Side-chain choices for a minibinder against a DUF4440 protein

The binder covered a surface of its target, a DUF4440 domain-containing protein from Chloroflexota, where helices met beta strands and their connecting loops. Leucines, valines and aromatic rings made up much of this patch, with charged side chains and accessible backbone groups around them.

The target sequence: MNRRHSRQNATFWLARLNCDVAALVRLMADEAVQINSVGRVVSKAEVIASFDSSERHWDETHSNDFRVRVYDETTVVIGPWQARGVNTGQTFEYSARYLSVWIWRDGRWQMTVDQSTDIT

The starting minibinder, 91 residues long: SSERKLYELSAEEVAERLMESEDPLEFIEEYADDVVEHIEDGEEFLDQFEKALQLLSLLKKINFPGYDEVVEILEKHFSKKQGELAGMLSN

Co-folded model of the target and the binder:
């Protein structure tokens, strides 16, 4: 759980890049939904509203299973996320697998569905 | 004449270079290396990632020989860069 008062969608892989929220607004389709780690469907507006700072600190990450499959104007991206960090002076490891769906529309690729599952 | 860096090429220009190249897999390795070298934050990552999706879409439409190998090369480089960006944010 990305930090914690976590109004941030900790399972959304784009959020893990810590990009500007404006970039998220640009890249997410208006109808985009995210399915969080407890199975709740979260709208784009809710994702943007929850995009606050995280208290979690990441030291090292690694991903070797980034998979991209193109089907005409739809692309499926699947990737594991593995990170190592420190929380309150203790090391921890975090693993998740995400799946996102992108569509080509209005001259750009837009993410329309994302889901993450924690790997414990 | 002046030369643009590979990471500055559009998806269409990269596809064109691949179609003209005598060694397209070597070219795409050089392109991918240059791309990830010049990604400094998540916004740049997402911009280059979107371009990579468009490139793959173009190559698939023309049944580019070696499409699967191009996919694998891009997957590897972007996967590594994604991990590096997350690690940098933790510092």
């Amino acid at each position: 759980m990305n930090r914690r008062h976590s109004r941030q969608n900790a399972t959304f892989w784009l959020a893990r890049l810590n990009c500007d929220v404006a970039a998220l607004v640009r890249l997410m389709a208006d109808e985009a939904v995210q399915i969080n780690s407890v199975g709740r469907v979260v709208s784009k507006a809710e994702v943007i509203a929850s995009f606050d700072s995280s208290e979690r600190h990441w030291d090292e990450t690694h991903s070797n299973d980034f998979r991209v499959r193109v089907y005409d104007e739809t692309t499926v991206v699947i990737g594991p996320w593995q990170a190592r960090g420190v929380n309150t002076g203790q090391t921890f490891e975090y693993s998740a697998r995400y799946l996102s769906v992108w569509i080509w529309r209005d001259g750009r690729w837009q993410m329309t569905v994302d889901q993450s599952t924690d790997i414990t | 004449s002046s030369e643009r860096k590979l990471y500055e090429l559009s998806a269409e220009e990269v596809a064109e270079r691949l179609m003209e190249s005598e060694d397209p897999l070597e070219f795409i390795e050089e392109y991918a290396d240059d791309v990830v070298e010049h990604i400094e934050d998540g916004e740049e990552f997402l911009d280059q990632f979107e371009k990579a999706l468009q490139l793959l879409s173009l190559l698939k439409k023309i049944n580019f020989p070696g499409y699967d190998e191009v996919v694998e090369i891009l997957e590897k480089h972007f996967s590594k860069k994604q991990g590096e960006l997350a690690g940098m944010l933790s510092n």

Every structure and binding effect here was computed rather than measured.

The binder initially made contact through its third and fourth helices. On helix 3, L46 lay against target L14, L17, C19 and L27, F49 against target F66, V77 and W102, and L53 against target T75, W102 and W109. Helix 4 ran along the target from V68 back to T61 and also reached target W13, L17 and N18. A script chose the replacements, making each candidate from the best design so far, called the parent.

The first candidate, Q54R/E75M, gave a predicted loss. On helix 3, arginine kept the packing against target W104 but lost glutamine's hydrogen bond to target W109. On helix 4, methionine exchanged a salt bridge with target R67 and a hydrogen bond to the target V68 backbone for nonpolar contact. Either polar loss could have mattered.

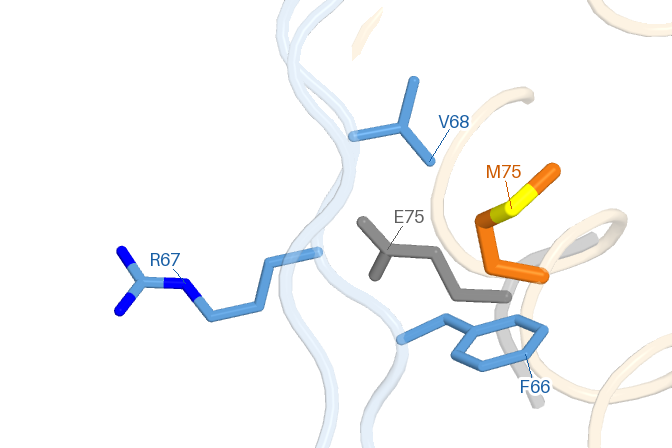
E75M is shown beside target F66, R67 and V68, with the old side chain gray, the new one orange and the target blue. In every panel, a dashed line is a polar contact in that particular model; a bond that most other predictions lack is treated as absent in the text.

With S79L/G87S on helix 4, computed binding went down. Leucine still touched target F66 but had no hydroxyl to bond to its backbone, and binder F78 lost contact with that residue too. Position 87 stayed peripheral, making S79L the likelier cause.

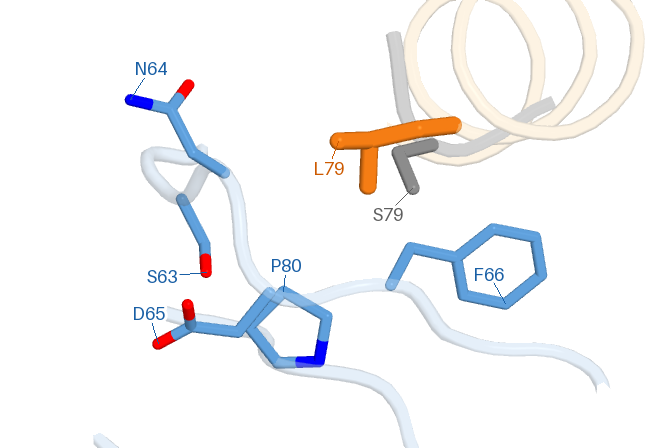
S79L is shown with target S63, N64, D65 and F66.

G87N/L89Y left predicted affinity about level. Near the binder's C terminus, tyrosine rested on target C19 where leucine had met target N18, while asparagine only grazed the surface. Contacts shifted elsewhere without a net benefit, and the parent stayed.

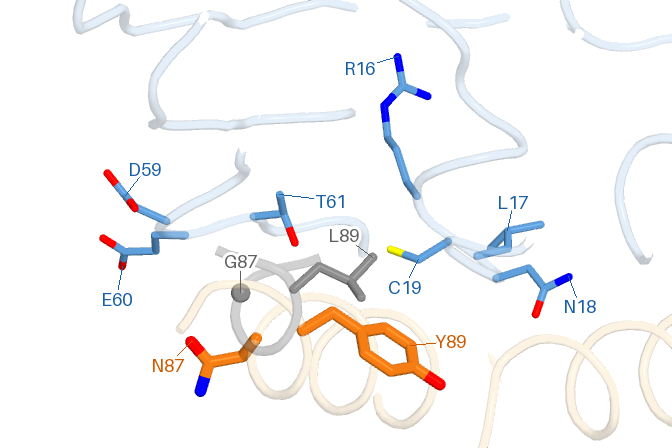
G87N/L89Y appears with target N18, C19, E60 and T61.

E43R/K80N made little difference to computed binding and was not kept. Glutamate 43 on helix 3 had paired with target R26 while sitting near the like charge of target D20. Arginine reversed that arrangement, plausibly leaving attraction and repulsion in similar balance. Binder N80 hardly reached the target.

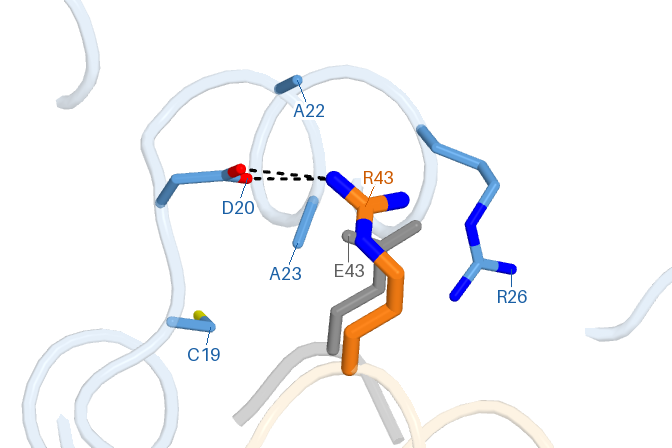
E43R is drawn with target D20, A23 and R26.

For E50G/A86E, predicted affinity was again essentially unchanged, so the parent remained. Glycine gave up helix 3 contacts with target R108 and W109, while glutamate on helix 4 added a hydrogen bond to target T61. The effects may have cancelled, or both may have been small.

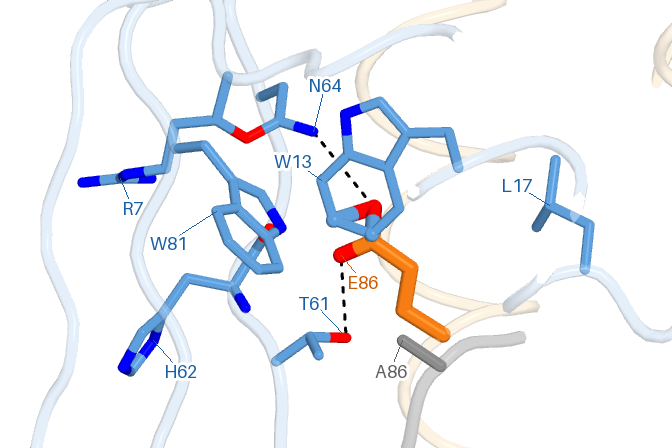
A86E is shown among target T61, H62 and N64.

D47Y/F49K brought a large predicted loss. No reliable bound arrangement emerged, so only the old contacts offered clues. Binder D47 had formed a salt bridge with target R26, and F49 had occupied the hydrophobic patch around target F66 and V77. Burying a lysine there would probably be costly, though its effect was not isolated.

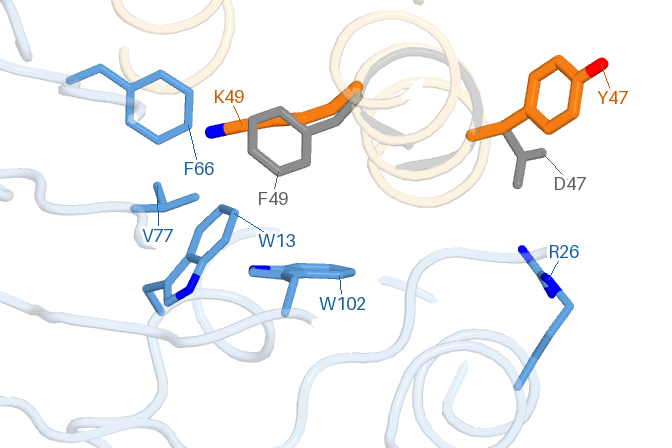
D47Y/F49K is overlaid on the parent's pose near target R26, F66, V77 and W102.

Predicted affinity rose with Q82L/G83S, which became the parent. On helix 4, leucine lay against target S63, whereas glutamine had met target W13. Serine bonded to the target S63 backbone in place of glycine's backbone bond to target T61, and binder S79 gained a bond to the target D65 backbone. Together the replacements seemed to seat the helix better along this loop.

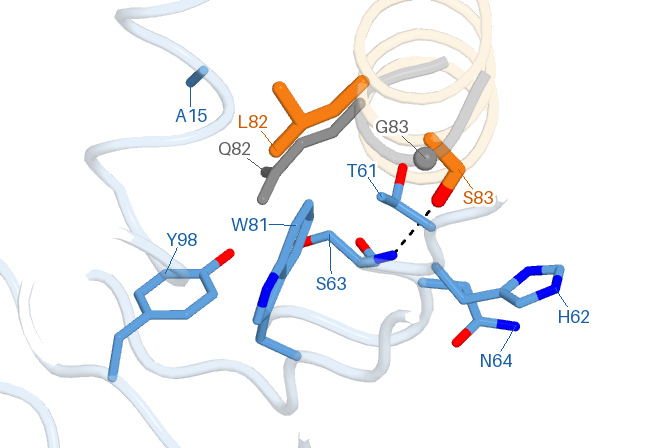
Q82L/G83S appears beside target T61, H62, S63 and N64.

On that parent, E50G/S83G sent computed binding down. Glycine 83 still bonded to target S63, backbone to backbone, but glycine 50 lost the packing and backbone bond at target W109. Glycine also tends to destabilize helices, which may have added to the cost.

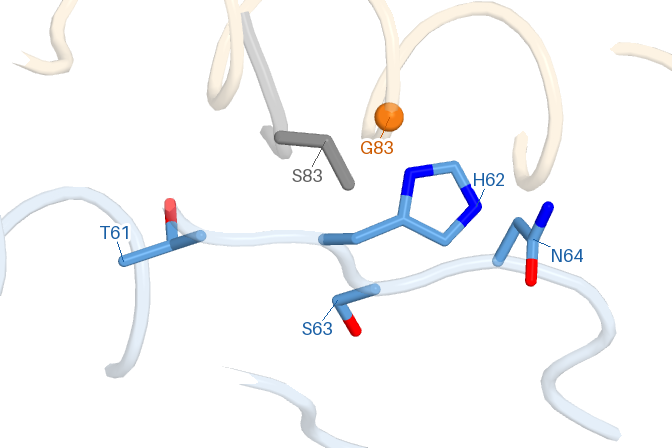
S83G is drawn with target T61 through N64.

Predicted affinity fell sharply for Q54N/S57R, both on helix 3. The complex could not be modelled with confidence. Asparagine may have been too short to preserve glutamine's contacts with target W104 and W109, or arginine too bulky for a spot where serine had just brushed target V70 and D72.

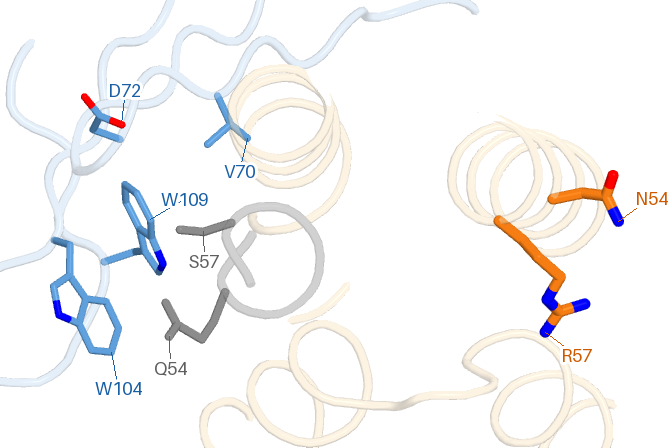
Q54N/S57R is placed on the parent's pose by target V70, D72, W104 and W109.

E50L/A86E produced a predicted gain and was carried forward. Leucine settled against target W102 and W109, whose rings suited a nonpolar neighbor. Glutamate reached beyond alanine's contact with target T61 to hydrogen-bond with the backbone of target H62 and S63. A86E had brought no gain alongside E50G, but the parent had since changed too, so neither replacement could take sole credit.

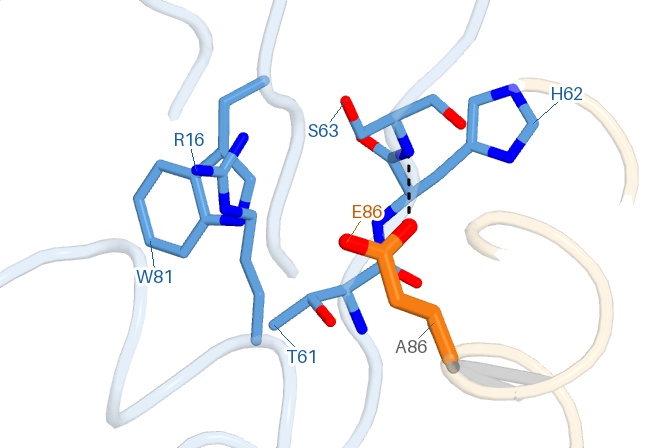
A86E is shown near target T61, H62 and S63, with the old binder laid onto the new pose.

With L46M alone, computed binding went up, and this candidate became the parent. Leucine on helix 3 had been touching target L17 and L27, whereas methionine met target L14, L27 and W102. Its longer, more flexible side chain apparently fitted better between the target's helices and sheet.

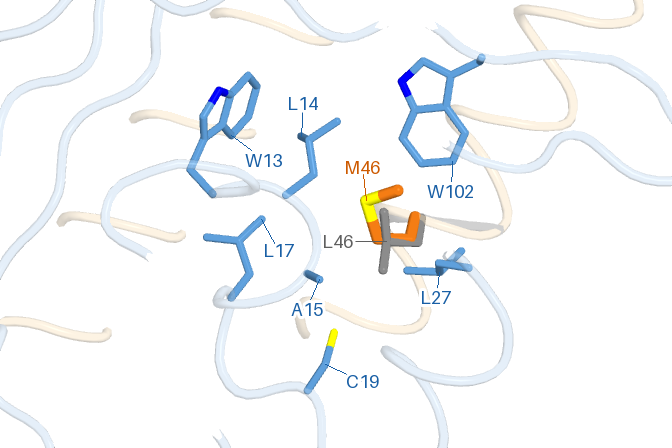
L46M is drawn among target L14, L17, L27 and W102.

G42N led to a predicted loss. Glycine on helix 3 had scarcely touched the target, while asparagine hydrogen-bonded to target R16. However, binder E86 lost a bond to target S63, and binder L89 left target L17 and N18. The local addition may have come at the expense of helix 4's fit.

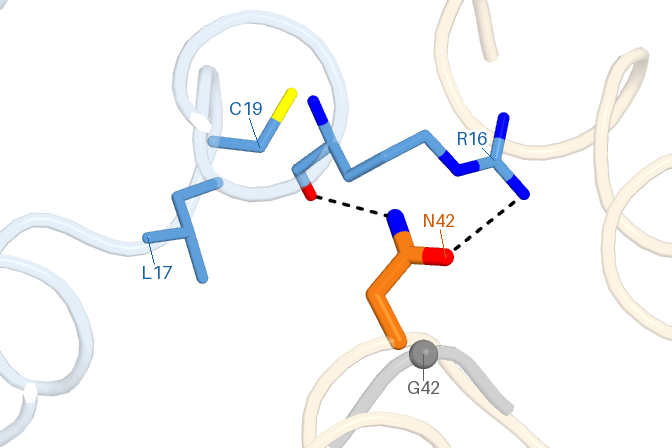
G42N appears with target R16, L17 and C19.

Computed binding went far down with E43G/L53A, and the binder's placement became uncertain. L53 had covered target V68, T75 and W109, a space alanine would struggle to fill. That seemed the likelier problem, since position 43 had tolerated arginine, although glycine could also have loosened helix 3.

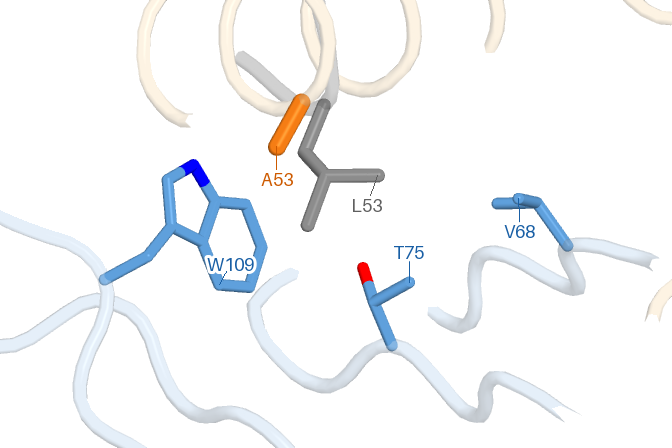
L53A is overlaid on the parent's pose beside target V68, T75 and W109.

F49L/L56N caused a steep fall in predicted affinity, leaving no trustworthy model of the complex. The binder's F49 ring had lain against target F66, V68 and V77, and leucine probably filled that space less well. Asparagine, a poor helix former, also put a polar group near target V68 and V70.

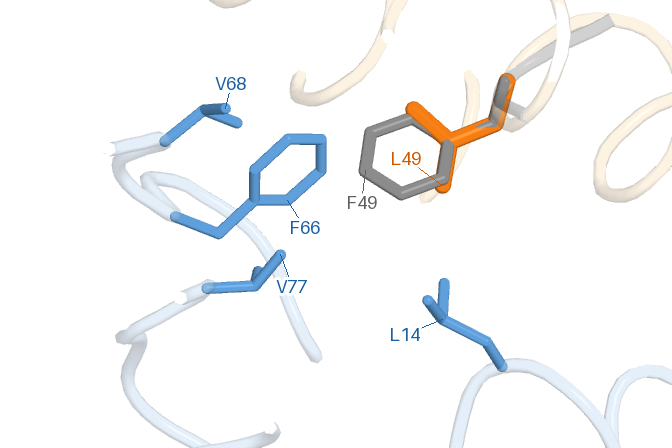
F49L is placed on the parent's pose among target L14, F66, V68 and V77.

The result for E43L/F45R was a large predicted loss. Leucine gave up glutamate's packing on target C19 and A23, while arginine kept phenylalanine's contact with target L17 but brought a charge to that nonpolar site. Farther along helix 3, F49 lost target V68 and Q54 lost its bond to target W109, suggesting a wider disturbance.

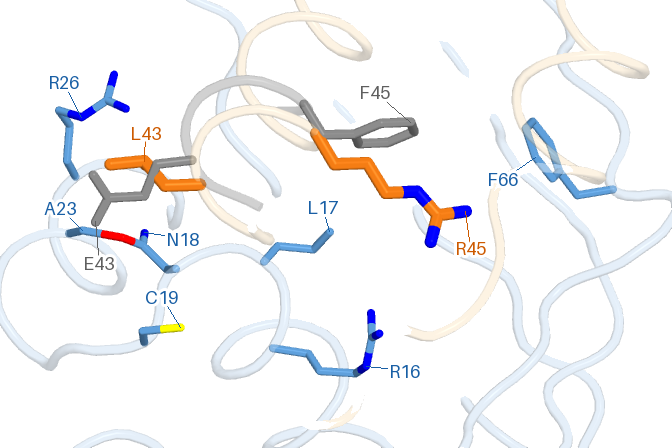
E43L/F45R is shown with target L17, N18, A23 and R26.

Predicted affinity fell with G42F/E75V. Phenylalanine found target W13, R16 and L17, but binder F45 and M46 lost contacts nearby, perhaps through crowding. Valine, like methionine earlier, could not reproduce glutamate's hydrogen bond to the target V68 backbone.

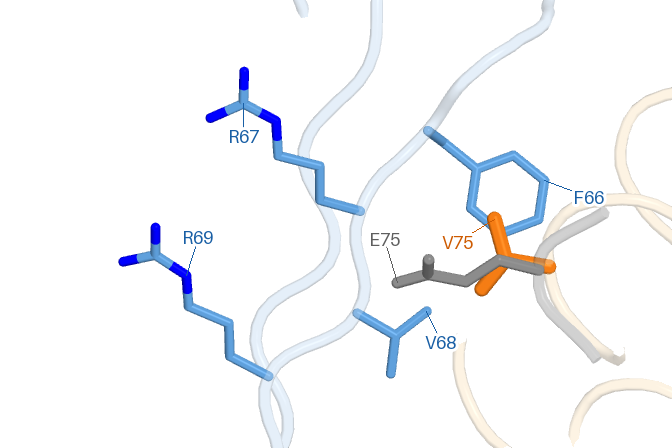
E75V is drawn beside target F66, R67 and V68.

K60L/L85P drove computed binding down heavily, with no dependable binding mode. Leucine lacked the amine that had let binder K60 bond to the target V70 backbone. Proline replaced a residue touching target L17 and could well have distorted helix 4.

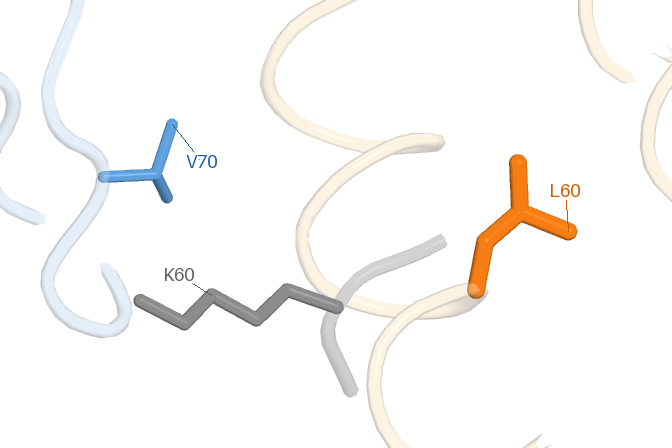
K60L is overlaid on the parent's pose next to target V70.

With L85E, predicted affinity held roughly steady, and the parent was retained. Glutamate lost leucine's contact with target L17 and found no stable partner, while binder L82 picked up target F12 and R16. Packing at position 85 thus looked dispensable, suggesting that the previous candidate had suffered from proline itself, from K60L, or both.

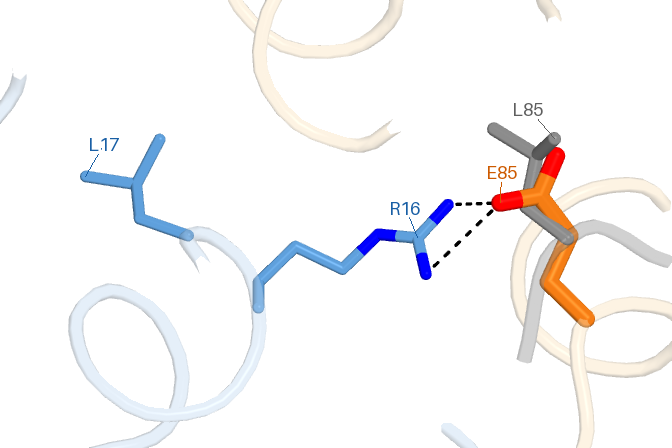
L85E appears with target R16 and L17.

The best design carried L46M/E50L/Q82L/G83S/A86E, with a confidently modelled interface and a large predicted gain over the start.

Its sequence: SSERKLYELSAEEVAERLMESEDPLEFIEEYADDVVEHIEDGEEFMDQFLKALQLLSLLKKINFPGYDEVVEILEKHFSKKLSELEGMLSN

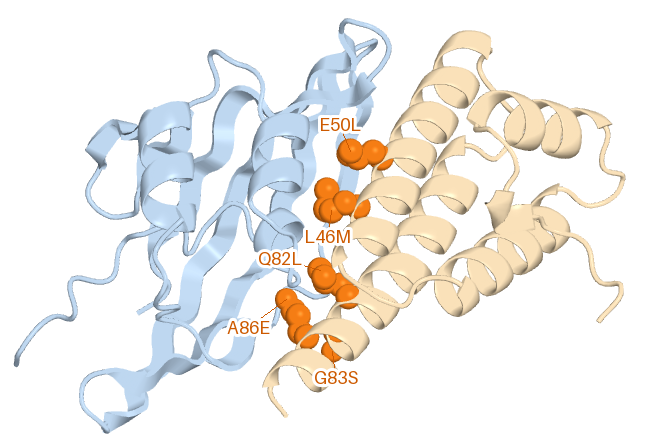
The whole final complex is shown with the target pale blue, the binder pale orange and the side chains that differ from the start as orange spheres.

For this target, the predictions favored a full hydrophobic face on binder helix 3. That meant methionine at 46 reaching target L14, L27 and W102, phenylalanine at 49 over target F66, V68 and V77, and leucines at 50 and 53 around target W109. Polar residues bordered it, with D47 pairing with target R26, Q54 bonding to target W109, and S57 and K60 bonding to the backbone of target D72 and V70.

On helix 4, they favored side chains that could hydrogen-bond to the target backbone between H62 and V68, namely E75, S79 and E86, supported by nonpolar F78 and L82 against target F66. Binder S83 arrived with L82 but had no steady contact in the final model. Of the retained replacements, only L46M was tested alone.

The predictions argued against shrinking the hydrophobic residues at binder positions 49 and 53, putting charge at 45 or 49, making 75 or 79 nonpolar, crowding 57, or introducing proline into helix 4, although each of those warnings came from paired replacements. They also favored leaving glycine at 42, where larger side chains made new contacts while established ones were lost.